The target is a DUF4240 domain-containing protein from Actinomycetes.

Target sequence: MMPSDFWSVIGSNVITSRADVTAALDRVEQRLRELDPPDLVAFEGQLDQNLDALDLSSLASIPVELAGGLVLEQTTDHFLYARCACLLAGRETARSVLEESERFSDFVAPALQSAESLLYLARKEYEKRTGEPMS

Starting nanobody, numbered sequentially along the chain: QVQLVESGGGLVQAGGSLRLSCTASGYIFGISVRAWYRQAPGKERELVAAIIPGGKLQYADSVKGRFTISRDNTKNTVSLQMDSLKPEDTAVYYCNAARYLRHGGGYQFFWGQGTQVTVSS

Modelled complex:
């Protein structure tokens, strides 16, 4: 079995809108269907590791700027979903954000919060294939 | 499912004061932002003042030091005290509330009908 690379499953995606997030999630879901159950578990572990690598105060402190000049802080959930959106954009984007934290501002927009679904894709596919929850 | 009702607008001379009030009703769980916006003729609607999560306050630069936002949680009322009013403060003032939608929904905004504030020179 060829080892699956997390970034091979994620790919490289344009992430600027809710529609972009939906399209990226669909591609990831299609690629996850090609993996055997142990590789789905490996993807979940790599997802956790990549999310943890982005769990930095410099990224969490980037404000959510809304229409009319309203500025909000990211909540814990908002920040998690923004990191999911960043990962969906691909390896190069994730690396660039670690080097230049201001680039993370592209991912804090509320429209991208549907990237939350990335958290569940491998677990859902595993359960569908095995009849058992992943853990 | 959230209703916002403003009051307190009117006509006042420059240098005068007005106090706007906004009462929220309906399903107010999860409302985390209470704000006032304004819109002058031919301009975009702009933030005037907000109470955001953590009790923090934001003011537009143009009103800082002159306007004060406050709330009474027992009555679900937010007020805007407007002092040292200028003709350029003339606008329709809108009460606003926002809820953060869990599970990737973003923010849901609610708006009042607006109240006219007119500052004559």

All structures and binding outcomes here come from computational prediction, not from measurement.

What happens when the nanobody takes I to L at position 52, Y to K at 100 and G to S at 104? In CDR2, I52 rests against target L72. In CDR3, Y100 hydrogen bonds to target Q113, and the G104 backbone to target E116. The candidate is predicted to bind far more weakly, and the starting design stays. No reliable bound arrangement emerges, so the contacts cannot explain the loss.

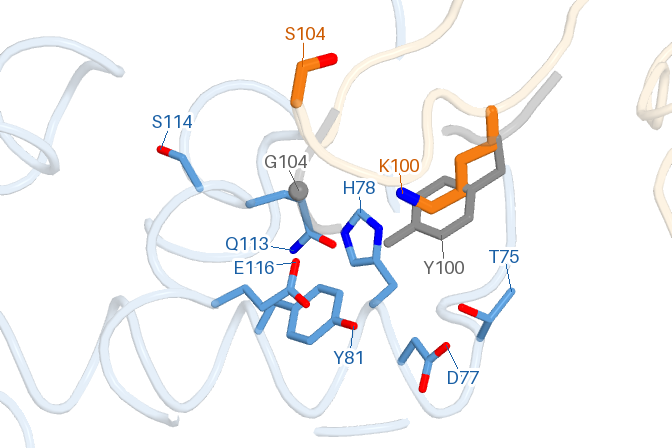
G to S at 104 and Y to K at 100 near target H78, Q113 and E116, with old side chains gray, new ones orange and target residues blue. These views use one predicted model apiece and draw its polar contacts as dashes; the text counts only contacts that most of the models share.

How about A to P at position 50, H to V at 103 and G to K at 104? A50 grazes target L70, H103 brushes target Y81 and E116, and G104 bonds to E116. These mutations are expected to reduce affinity sharply and are dropped. Again the placement is too uncertain to single out a cause.

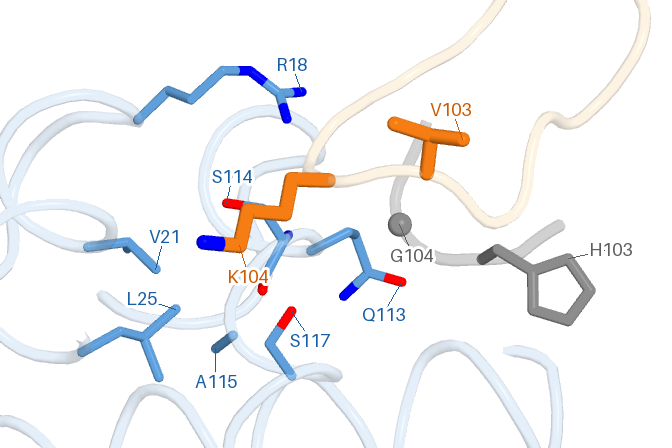
G to K at 104 and H to V at 103, laid onto the earlier pose near target Q113, S114 and S117.

What does Y to R at position 100 do alone? The tyrosine's partner is target Q113. The modelled interface improves, and this candidate becomes the current lead. R100 keeps a hydrogen bond to Q113 and adds bonding and packing with target H78, while binder H103 settles against target E116. Arginine's reach and several hydrogen bond donors probably suit this polar patch.

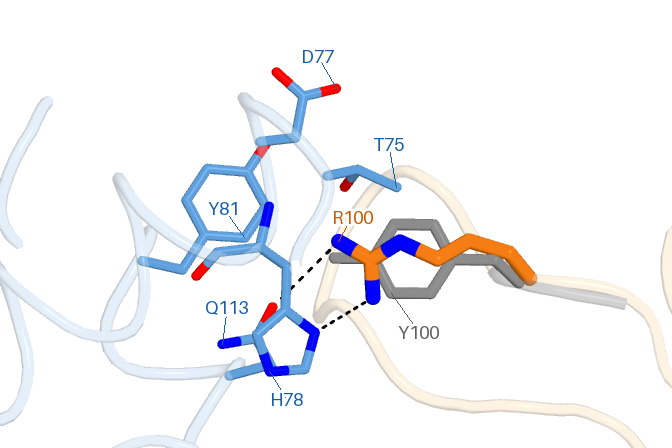
Y to R at 100, with target D77, H78 and Q113.

Next, what comes of G to D at position 55, A to L at 98 and R to Y at 100? Neither G55 nor A98 steadily touches the target, while R100 bonds to target H78 and Q113. Predicted binding is about the same, so the current lead stands. Y100 only skims the polar patch, D55 finds no partner, and L98 lightly meets target L66 and L70. The other mutations may offset the loss of arginine, but their effects cannot be separated.

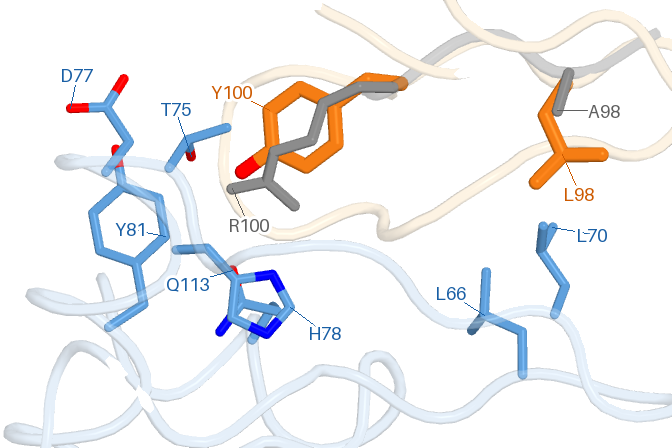
R to Y at 100 and A to L at 98, with target L66, L70, H78 and Q113.

Does K to R at position 56 matter? This CDR2 lysine forms a salt bridge with target E73. Expected affinity is essentially unchanged, and lysine stays. Arginine makes the same bridge, suggesting that either positive side chain serves.

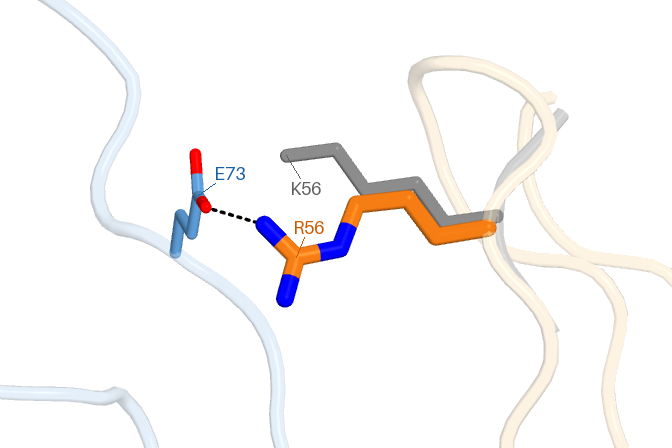
K to R at 56, with target E73.

What about A to L at position 98 with F to M at 109? A98 has no lasting target contact, and F109 lies against target L66. The pair is predicted to boost binding and enters the current lead. L98 reaches target L72, whereas M109 only brushes target L66 and L70. Binder R100 gains a hydrogen bond to target T75, and binder Y107 bonds to and leans on target H78. Leucine may fill space beside the target's hydrophobic strands, though neither mutation is tested alone.

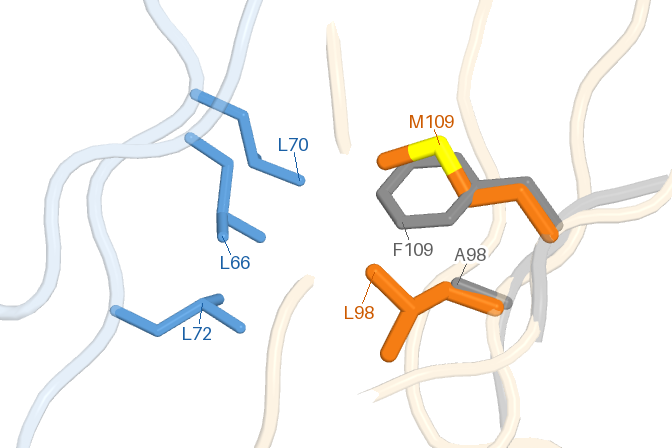
F to M at 109 and A to L at 98, with target L66, L70 and L72.

How does the design respond to L to M at position 98, R to K at 102 and G to R at 104? L98 sits against target L72, R102 grazes target D77 and Y81, and the G104 backbone bonds to target S114 and E116. The modelled interface deteriorates, and the mutations are discarded. M98 moves to target L66 and L70, and K102 gains a salt bridge to D77 and a backbone bond to Y81. However, the S114 bond disappears, as do those from binder R100 to target T75 and binder Y107 to target H78. Those losses may outweigh the new salt bridge.

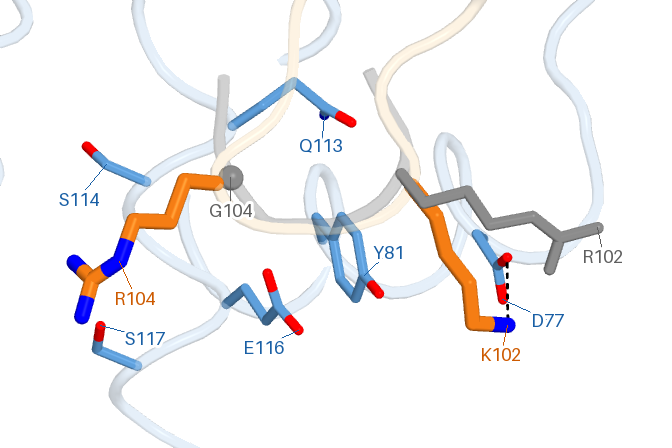
G to R at 104 and R to K at 102, with target D77, Y81, S114 and E116.

What follows from G to D at position 55, R to S at 102 and G to P at 104? G55 has no steady partner, R102 loosely meets target D77 and Y81, and G104 bonds to target S114 and E116. This combination is expected to enhance affinity and becomes the current lead. S102 hydrogen bonds to D77 and, through its backbone, to Y81, while binder H103 gains a bond to target Y120. Binder R100 shifts toward target L72 and the E73 backbone. P104 gives up glycine's bonds, and D55 stays out of contact. Perhaps the small serine fits closer to the target's helices while proline steadies the loop.

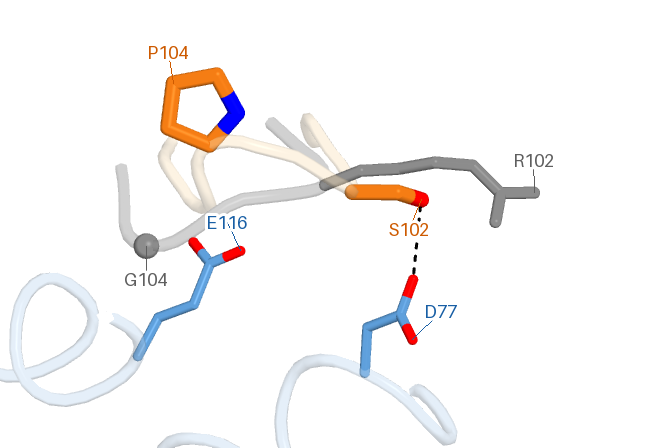
G to P at 104 and R to S at 102 near target D77 and E116, with the old binder laid onto the new pose.

What is the effect of P to L at position 53, H to Y at 103 and P to R at 104? P53 grazes target L72, H103 hydrogen bonds to target E116 and Y120, and P104 brushes E116. The candidate is predicted to bind much more weakly and is set aside. R104 bonds to target E116 and S117, but Y103 loses histidine's bonds and L53 makes no steady contact. Binder S102 lets go of target D77, and binder G105 of E116. The new bonds seem to come at the expense of the loop's wider fit.

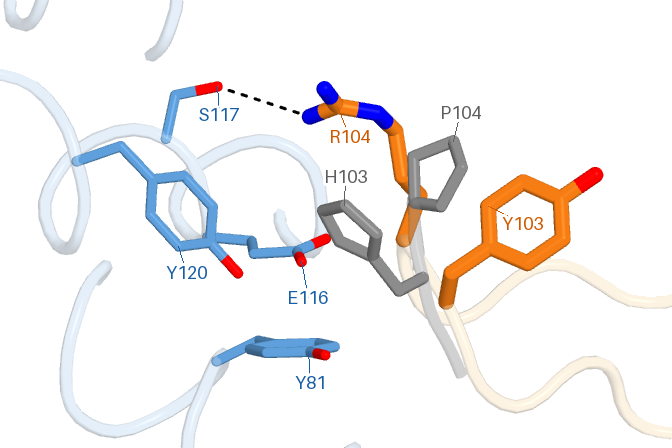
P to R at 104 and H to Y at 103, with target E116, S117 and Y120.

And L to P at position 98, R to Y at 100 and Y to R at 107? L98 skims target L66, L70 and L72, and R100 meets target L72 and the E73 backbone. Y107 nestles among target L66, H78 and P110. Together they are predicted to diminish binding greatly, leaving the current lead in place. There is no dependable complex to inspect, though proline could distort the base of CDR3, and a charge may suit tyrosine's partly hydrophobic site poorly.

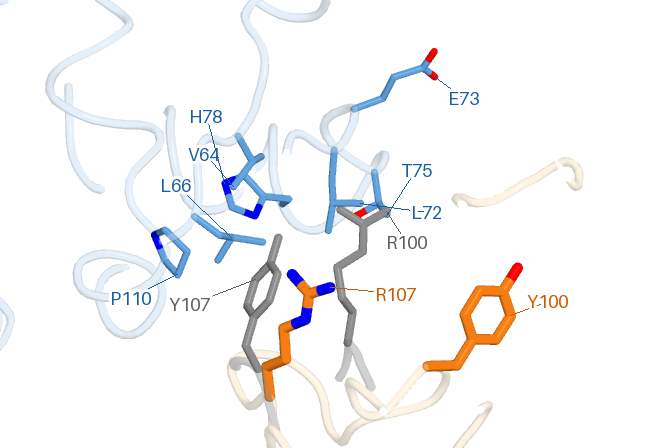
R to Y at 100 and Y to R at 107, laid onto the earlier pose near target L66, E73, H78 and P110.

Where do R to Y at position 100, S to R at 102 and H to T at 103 take the design? These residues hydrogen bond to the target: R100 to the E73 backbone, S102 to D77 and Y81, and H103 to E116 and Y120. The modelled interface deteriorates severely, and nothing is kept. Y100 rests on target L72 and T75, but R102 and T103 make only glancing contact, and binder G105 loses its bond to E116. Dismantling this polar network is the likely cost.

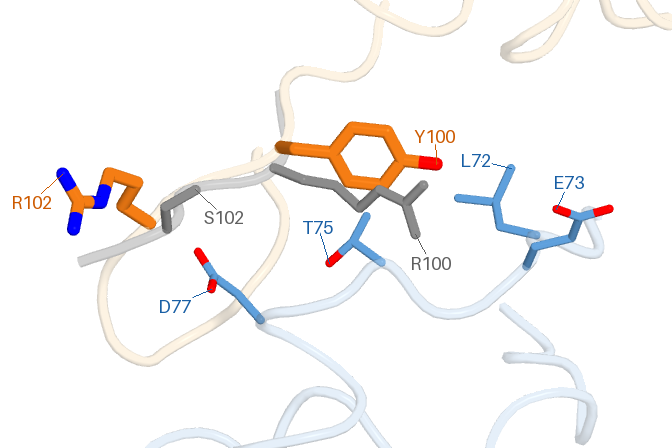
R to Y at 100 and S to R at 102, with target L72, E73, T75 and D77.

How do K to R at position 56, G to L at 106 and M to F at 109 fare? K56 pairs with target E73, while G106 and M109 have no steady target contact in the current lead. The candidate is predicted to bind more tightly and takes over. R56 keeps the salt bridge, L106 finds no partner, and F109 lies against target L66 and A67. Framework Y37 now bonds to the A67 backbone, and binder R100 trades target L72 and E73 for a salt bridge with D77 and packing against H78. Since R56 alone was neutral earlier, the restored ring is a plausible contributor, though L106 could act through loop shape.

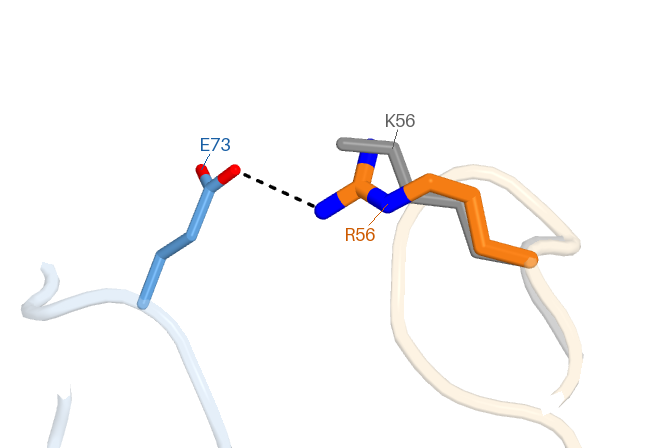
K to R at 56, with target E73.

What if we make P to I at position 104, Y to F at 107 and F to V at 109? P104 grazes target E116, Y107 touches target L66 and P110 and hydrogen bonds to H78, and F109 covers target L66 and A67. This set is expected to reduce affinity substantially and is dropped. I104 makes only faint contact. F107 meets target L72 and P110 but has no hydroxyl for H78, and V109 appears too short to reach the target. Binder Y37 and R100 also lose their links to target A67 and D77.

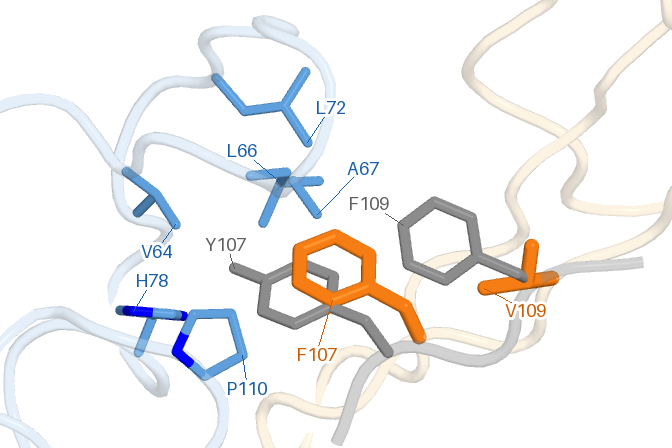
Y to F at 107 and F to V at 109, with target L66, A67, H78 and P110.

What results from P to N at position 104 with F to I at 109? Proline brushes target E116, and phenylalanine rests on target L66 and A67. The pair is predicted to diminish binding sharply, so the current lead holds. N104 gains a backbone bond to E116, but I109 makes no steady contact, and the same links from binder Y37 and R100 vanish. A branched side chain may be a poor substitute for the ring, although proline is again removed too.

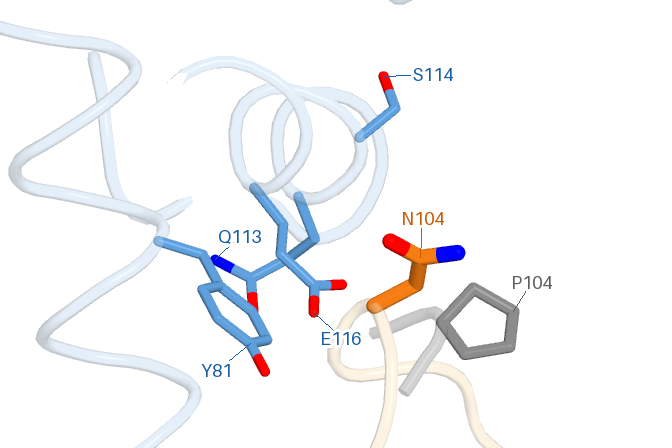
P to N at 104, with target Q113, S114 and E116.

What do P to F at position 53, G to V at 105 and Y to N at 107 bring? P53 skims target L72, the G105 backbone bonds to target E116, and Y107 sits among target L66, H78 and P110. The modelled interface deteriorates greatly, and the mutations are rejected. None of the new residues holds a steady contact, and the nanobody shifts, with CDR2 forming new bonds to the backbone of target G69 and V71. Weakened CDR3 anchoring probably allows the slide.

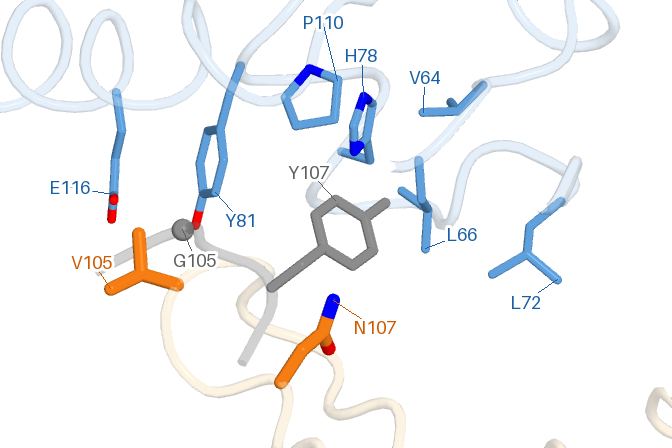
Y to N at 107 and G to V at 105, with target L66, H78, P110 and E116.

The best design overall is therefore the current lead, which differs from the start by D55, R56, L98, R100, S102, P104 and L106. It has a confidently modelled interface and is predicted to bind far more tightly than the starting nanobody.

Final sequence: QVQLVESGGGLVQAGGSLRLSCTASGYIFGISVRAWYRQAPGKERELVAAIIPGDRLQYADSVKGRFTISRDNTKNTVSLQMDSLKPEDTAVYYCNALRRLSHPGLYQFFWGQGTQVTVSS

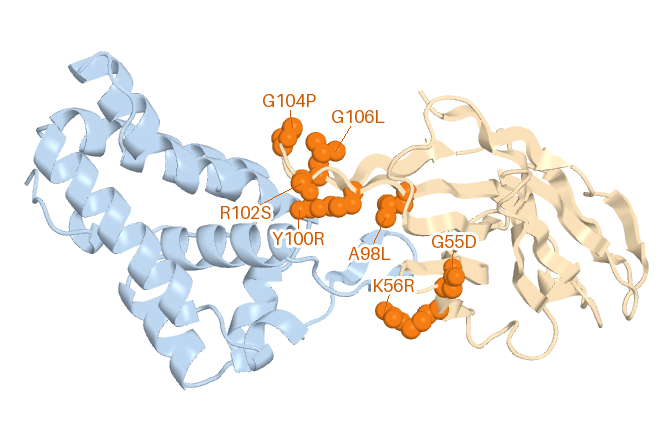
The final complex, with the target pale blue, the binder pale orange and side chains that differ from the start as orange spheres.

Along the target's strands, the predictions favor hydrophobic cover: binder V33 and I52 against target L72, L47 against L70, and F109 against L66 and A67. Binder Y37, L47 and Q58 add hydrogen bonds to the target backbone, and either lysine or arginine at 56 pairs with target E73.

On the target's helices, they favor well-placed polar groups: arginine at binder position 100 for target D77, H78 and Q113, serine at 102 for D77 and Y81, and histidine at 103 for E116 and Y120. Glycine at 105 offers its backbone to E116, and tyrosine at 107 spans both surfaces with its ring and hydroxyl.

They disfavor replacing H103 or Y107, putting valine or isoleucine at 109, and using anything tried at 104 other than glycine or proline, although each of these warnings comes from combined mutations. A new salt bridge or hydrogen bond is not expected to help if the rest of CDR3 loses its fit.